# Designing a minibinder against myoneurin

The binder covered a patch of myoneurin from Cacopsylla melanoneura made of two helical stretches and their neighboring loops. One helix offered mostly small side chains, the other methionine, isoleucine and arginine, while the loops added tyrosines, basic residues and exposed backbone.

Target: MPPASPLMGNNIRGSSVQYTCVHCAAFSTPDIDAMVSHCKSCPYMPRPDAYRCKYVCNVCTYGAYKIAAIKAHIFSHTGEKPFKCDFCEYACANKCSLSMHVRINH

Starting binder, 78 residues: MSREMKRIMMEANILIMRLMQGDGISRRERRRIIRRLRRLKRILYRYARYLRRQGNYEDFSLIADLLEFAKDVIWNAQ

All structures and outcomes here were computed, not measured. Each variant was built on the best design so far, called the reference, and compared with it. Mutations always refer to the binder, whose first and third helices faced the target.

## The third helix and its neighbors

The first variant combined Lys6Ile, Leu62Met and Asp65Gly. Lys6 had touched target Ile104, Leu62 lay against target Ser99, Met100 and Arg103, and Asp65 grazed target Cys96. With these mutations, binding was predicted to weaken. Packing hardly changed, but binder Asp72 lost its hydrogen bond to the target's Tyr65 backbone. Glycine may have loosened the helix.

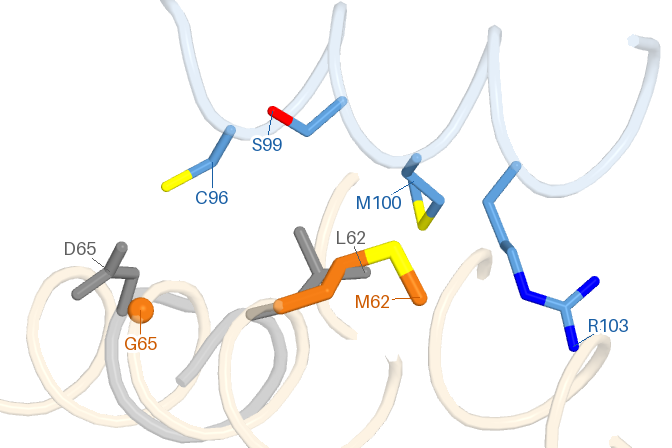
Leu62Met and Asp65Gly near target Cys96, Ser99, Met100 and Arg103, with old side chains gray, new ones orange and target residues blue. Each close-up shows one of several predicted models, with close polar atoms joined by dashes; only those that persist from model to model count as bonds in the text.

Leu62Tyr and Asp65Met revisited those positions, alongside Leu66Phe, where leucine had packed against target Cys96 and Met100. In this variant, the modelled interaction was greatly weakened. No reliable pose emerged, perhaps because the larger side chains crowded the target helix.

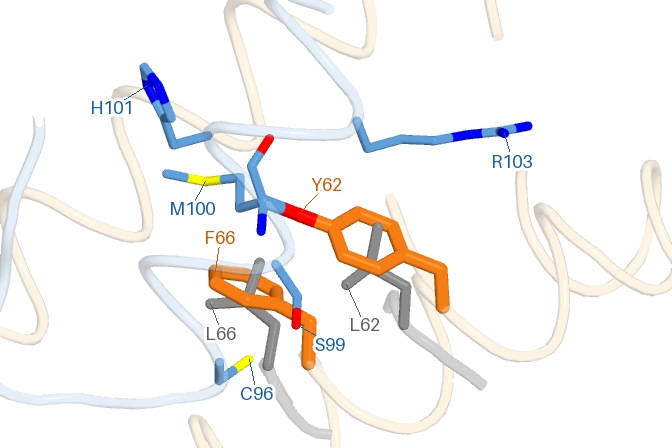
Leu62Tyr and Leu66Phe near target Cys96, Met100 and Arg103.

Phe69Leu replaced a ring resting on target Ala69 and Asn94, while Lys71Gln changed a residue with no steady contact. Next to the reference, this variant was predicted to bind about equally well, and it was not kept. Leu69 only brushed those partners and target Cys96, suggesting that the full ring was dispensable.

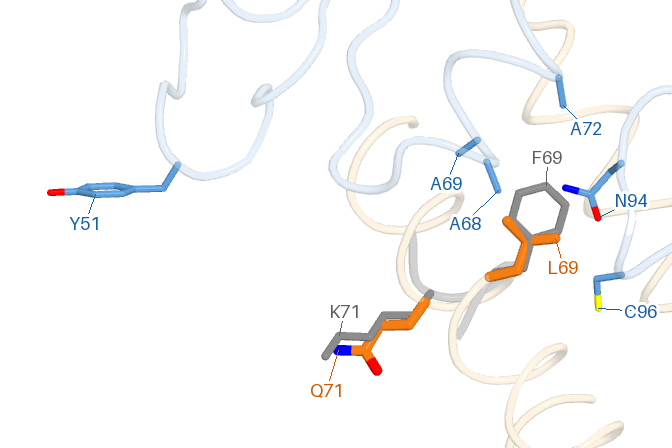
Phe69Leu and Lys71Gln, with target Ala68, Ala69, Asn94 and Cys96.

Phe69Tyr came with Met9Arg, at a methionine that had packed on target Met100. The prediction was a far poorer binder, with no dependable pose. Either a buried hydroxyl or a charge on a greasy contact could have been responsible.

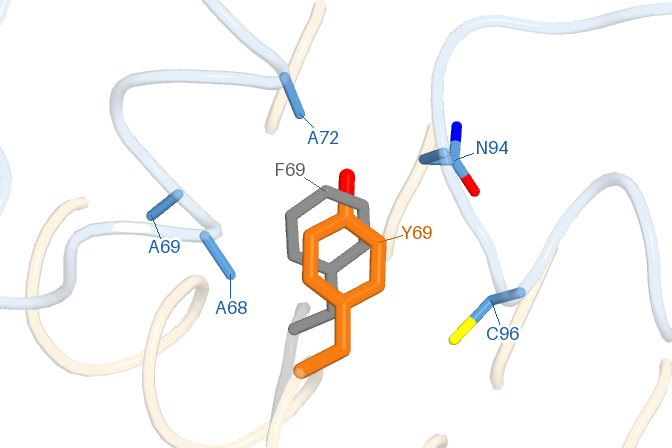
Phe69Tyr near target Ala69, Asn94 and Cys96.

Asn13Arg, Asp59Glu and Leu66Gln followed. Asn13 had hydrogen-bonded to target Ser97, Asp59 formed a salt bridge with target Arg103, and Leu66 touched target Cys96 and Met100. With all three introduced, binding was expected to fall sharply. The complex could not be modelled confidently; long polar side chains may have suited the surface around target Met100 poorly.

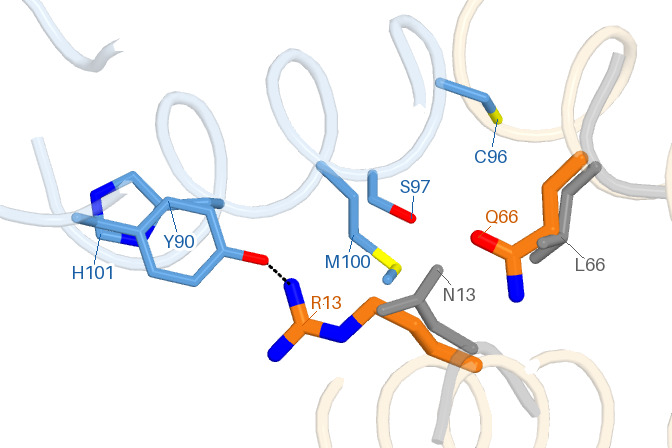
Asn13Arg and Leu66Gln near target Cys96, Ser97 and Met100.

## The target loops and the adjoining helix

Asn76Ser shortened a residue that had touched target Tyr62, Gly63 and Ala64 and hydrogen-bonded to the Gly63 backbone. The predicted interaction was strengthened, and this became the reference. Ser76 bonded instead to the backbone of target Arg52 and Tyr65, still touching Ala64. Its short hydroxyl side chain probably fitted closer to the loops.

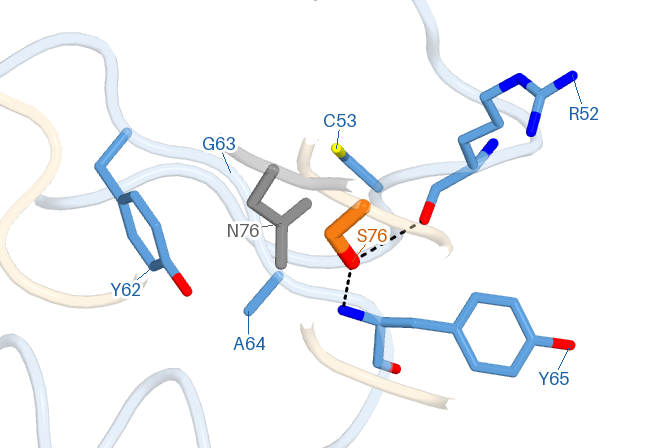
Asn76Ser among target Arg52, Gly63, Ala64 and Tyr65.

Glu58Arg altered a residue without steady contacts, and Asp72Tyr one that now touched target Lys66 and bonded to its backbone. Next to the reference, the variant was predicted to bind better, so both were carried forward. Tyr72 packed against target Tyr65 and Lys66, while Arg58 approached the like-charged target Arg103. Aromatic packing plausibly outweighed the lost polar contacts, including binder Glu68's salt bridge to target Lys66.

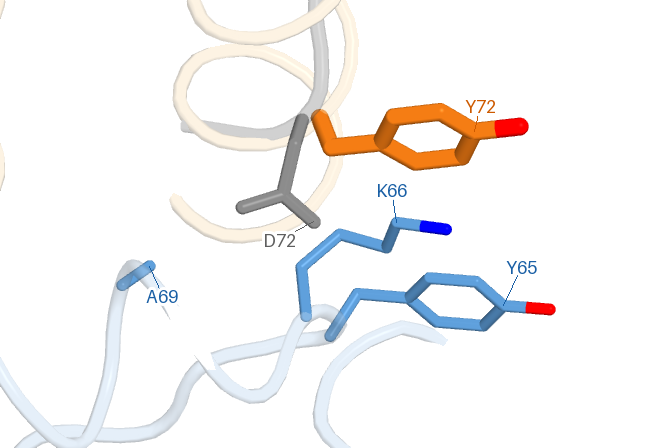
Asp72Tyr beside target Tyr65 and Lys66.

Next came Met20Asn, Phe69Ile and Ser76Met. Met20 had packed on target Ala69 and Ala72, Phe69 on target Ala68, Ala69 and Asn94, and Ser76 bonded to the loop backbone. The result was likely a poorer binder than the reference. Asn20 bonded to target Tyr62, Ile69 touched only target Cys96, and Met76 lacked serine's hydrogen bonds. Those bonds and the alanine packing were both plausible losses.

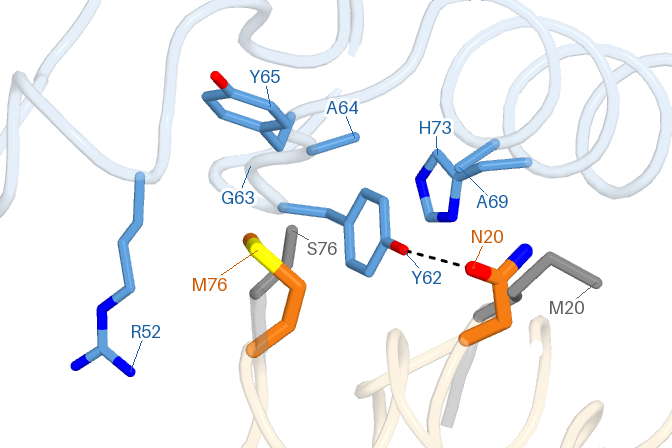
Ser76Met and Met20Asn with target Arg52, Tyr62, Ala64 and Ala69.

Met20Ile was combined with Leu62Val and Trp75Phe. Met20 had covered the target alanines, Leu62 the patch around target Met100, and Trp75 target Tyr51, Arg52 and Tyr65. Together they were predicted to improve binding, and the variant became the reference. Ile20 added packing on target His73, Val62 barely reached its old partners, and Phe75 kept tryptophan's. A snugger fit at position 20 was possible, though no mutation was isolated.

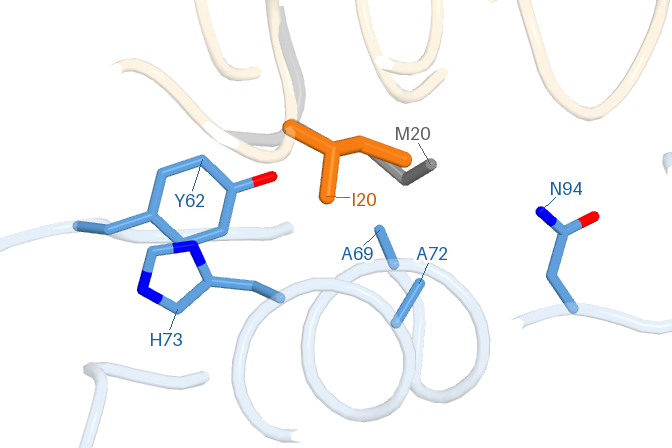
Met20Ile against target Ala69, Ala72 and His73.

Ser76Leu alone replaced the hydroxyl bonded to the backbone of target Arg52 and Tyr65. In this variant, the computed interaction was weakened. Leu76 packed on target Arg52 and Ala64 without those bonds, and binder Ile20 and Phe69 lost some packing. The site apparently valued a small polar group over hydrophobic bulk.

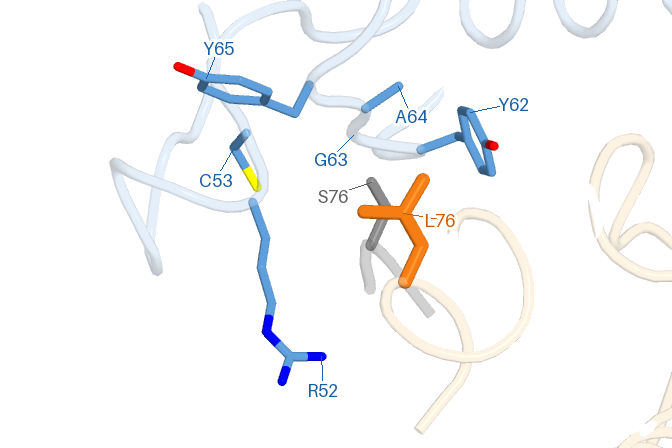
Ser76Leu among target Arg52, Ala64 and Tyr65.

Ile20Met reversed the mutation over target Ala69, Ala72 and His73, while Gln78Tyr replaced a residue grazing target Arg52. Next to the reference, the variant was predicted to bind worse. Met20 traded packing on target His73 for Tyr62, and Tyr78 settled on target Arg52. This fitted a preference for branching at position 20, although Tyr78 could also have been the cause.

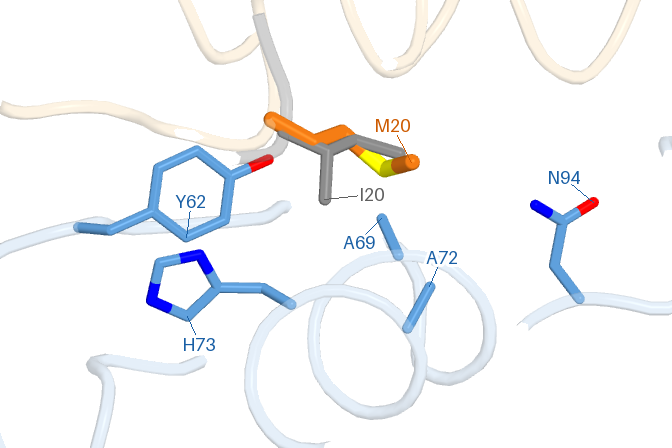
Ile20Met near target Tyr62, Ala69, Ala72 and His73.

## Around target Met100 and Arg103

Met9Leu changed a contact with target Met100, and Phe60Trp a position with no steady partner. The pair was likely on par with the reference and was not kept. Leu9 reached both target Met100 and Ile104, while Trp60 stayed off the interface. Either hydrophobic residue seemed adequate at position 9.

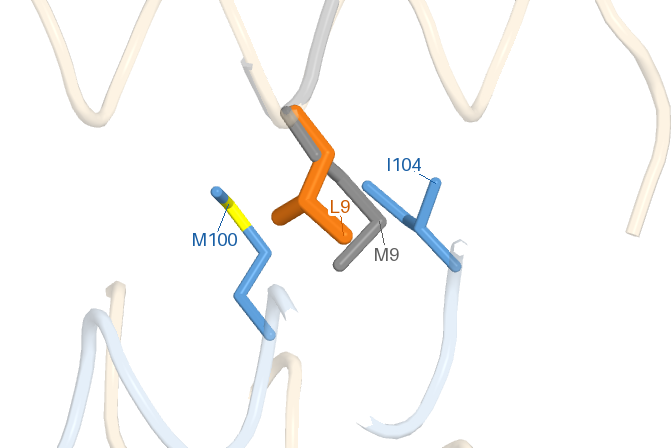
Met9Leu beside target Met100 and Ile104.

Asn13Gln, Arg58Ile and Ser76Tyr altered the hydrogen bond to target Ser97, the charge near target Arg103 and the loop-binding serine. With these introduced, predicted binding dropped greatly. Gln13 kept its bond and Ile58 packed on target Arg103. Tyr76 made new contacts, including a hydrogen bond to target Tyr51, but lost the bond to the target's Tyr65 backbone. Its bulk was the likeliest problem.

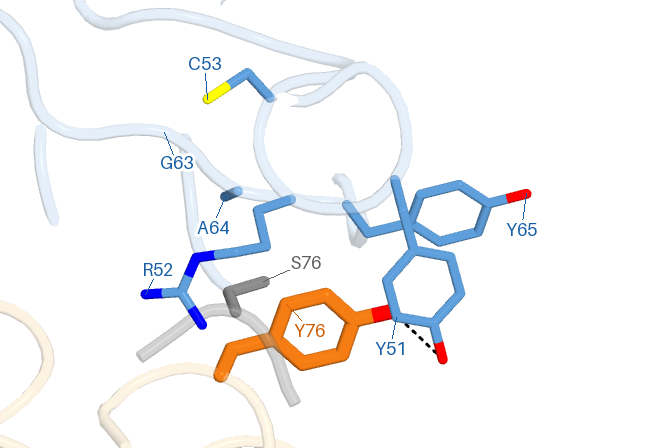
Ser76Tyr among target Tyr51, Arg52 and Tyr65.

Arg58Glu reversed the charge beside target Arg103, accompanied by Met5Gln and Tyr45Arg, both away from the interface. The modelled interaction was preserved, and the reference stayed. Glu58 formed a salt bridge with target Arg103 for no net gain, suggesting that Tyr72 had supplied the earlier improvement.

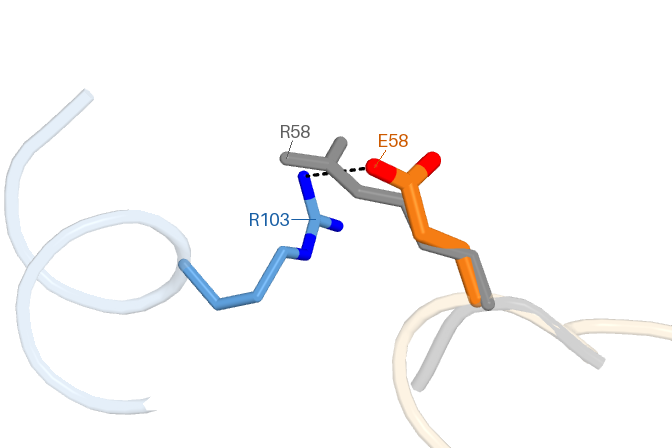
Arg58Glu beside target Arg103.

## The alanine patch and loop edge

Ile20Val trimmed the side chain covering target Ala69, Ala72 and His73. Next to the reference, it was predicted to bind about equally well, and isoleucine stayed. Val20 lost target Ala69 but held Ala72 and His73, so a smaller branched residue apparently sufficed.

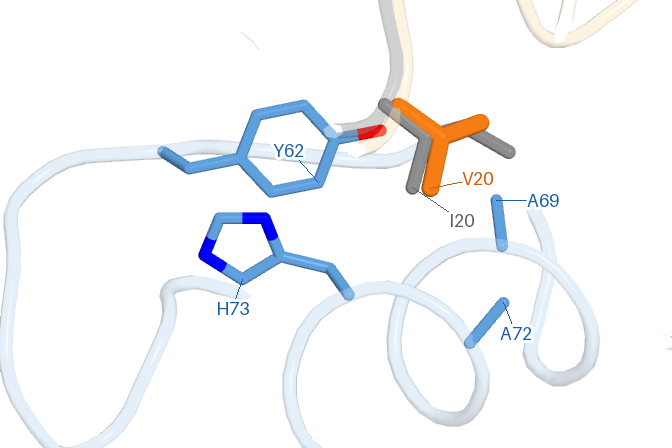
Ile20Val near target Ala69, Ala72 and His73.

Met1Glu, Phe75Ala and Ser76Phe came together. Met1 had touched target Arg103, Phe75 target Tyr51, Arg52 and Tyr65, and Ser76 the loop backbone. The prediction was a far poorer binder. Glu1 made no steady contact and Ala75 lost the packing, which Phe76 took over. Moving the ring along probably could not compensate for losing the serine.

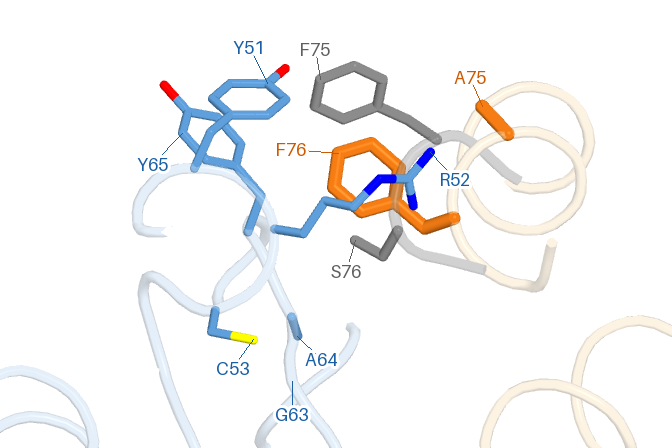
Ser76Phe and Phe75Ala with target Tyr51, Arg52 and Tyr65.

Asp65Gly and Leu66Asn changed residues beside target Cys96, while Tyr72Val removed the ring on target Tyr65 and Lys66. With these mutations, binding was expected to weaken greatly. Asn66 bonded to the target's Cys96 backbone and Val72 kept tyrosine's partners, but binder Ser76 lost its bond to target Arg52. Reduced hydrophobic coverage and a more flexible helix may both have contributed.

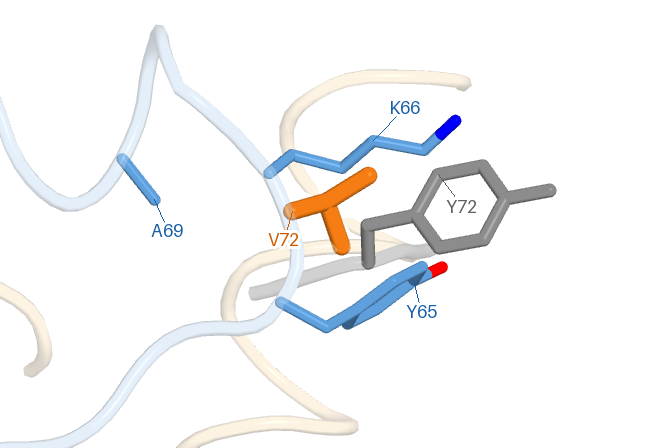
Tyr72Val beside target Tyr65 and Lys66.

Ile20Lys, Asp59Ile and Phe75Trp changed the residue on the alanine patch, the salt bridge to target Arg103 and the ring on the loops. The predicted interaction was greatly weakened, leaving no credible pose. Since tryptophan had been accommodated earlier, a buried lysine or the missing salt bridge seemed likelier causes.

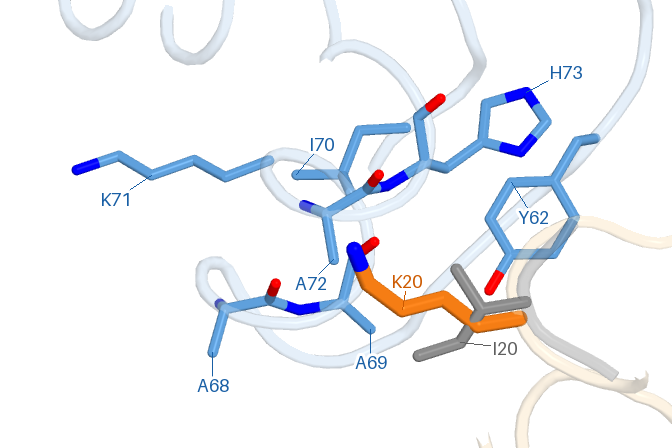
Ile20Lys near target Ala69, Ala72 and His73, with the variant laid onto the earlier design's pose.

## The complete interface

The best design carried Met20Ile, Glu58Arg, Leu62Val, Asp72Tyr, Trp75Phe and Asn76Ser. It had a confidently modelled interface and was predicted to bind far better than the start.

Final binder: MSREMKRIMMEANILIMRLIQGDGISRRERRRIIRRLRRLKRILYRYARYLRRQGNYRDFSVIADLLEFAKYVIFSAQ

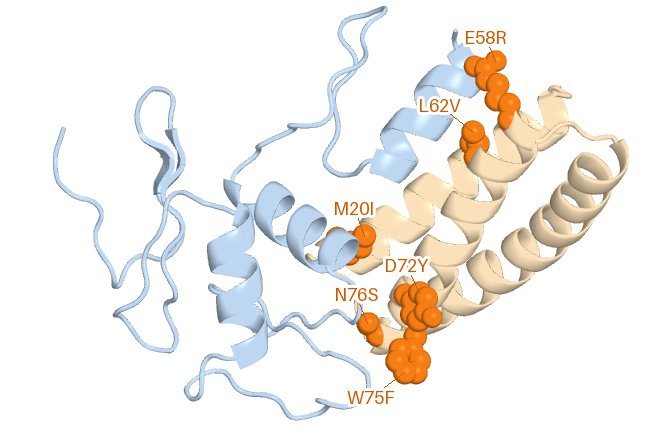
The final complex, with the target pale blue, the binder pale orange and side chains that differ from the start as orange spheres.

The predictions most clearly favored serine at binder position 76, bonding to the target's loop backbone. They also favored isoleucine or valine at 20 against target Ala72 and His73 and, less directly, aromatic rings at 72 and 75 against target Tyr65 and its neighbors. Hydrophobic residues at 9, 66 and 69, Asn13 on target Ser97 and Asp59 on target Arg103 completed the interface, while position 58 tolerated either charge.

They argued against bulk at 76. On evidence from combined mutations only, they also disfavored charges at 9 or 20, polar residues at 66, glycine at 65, and added rings at 62 and 66.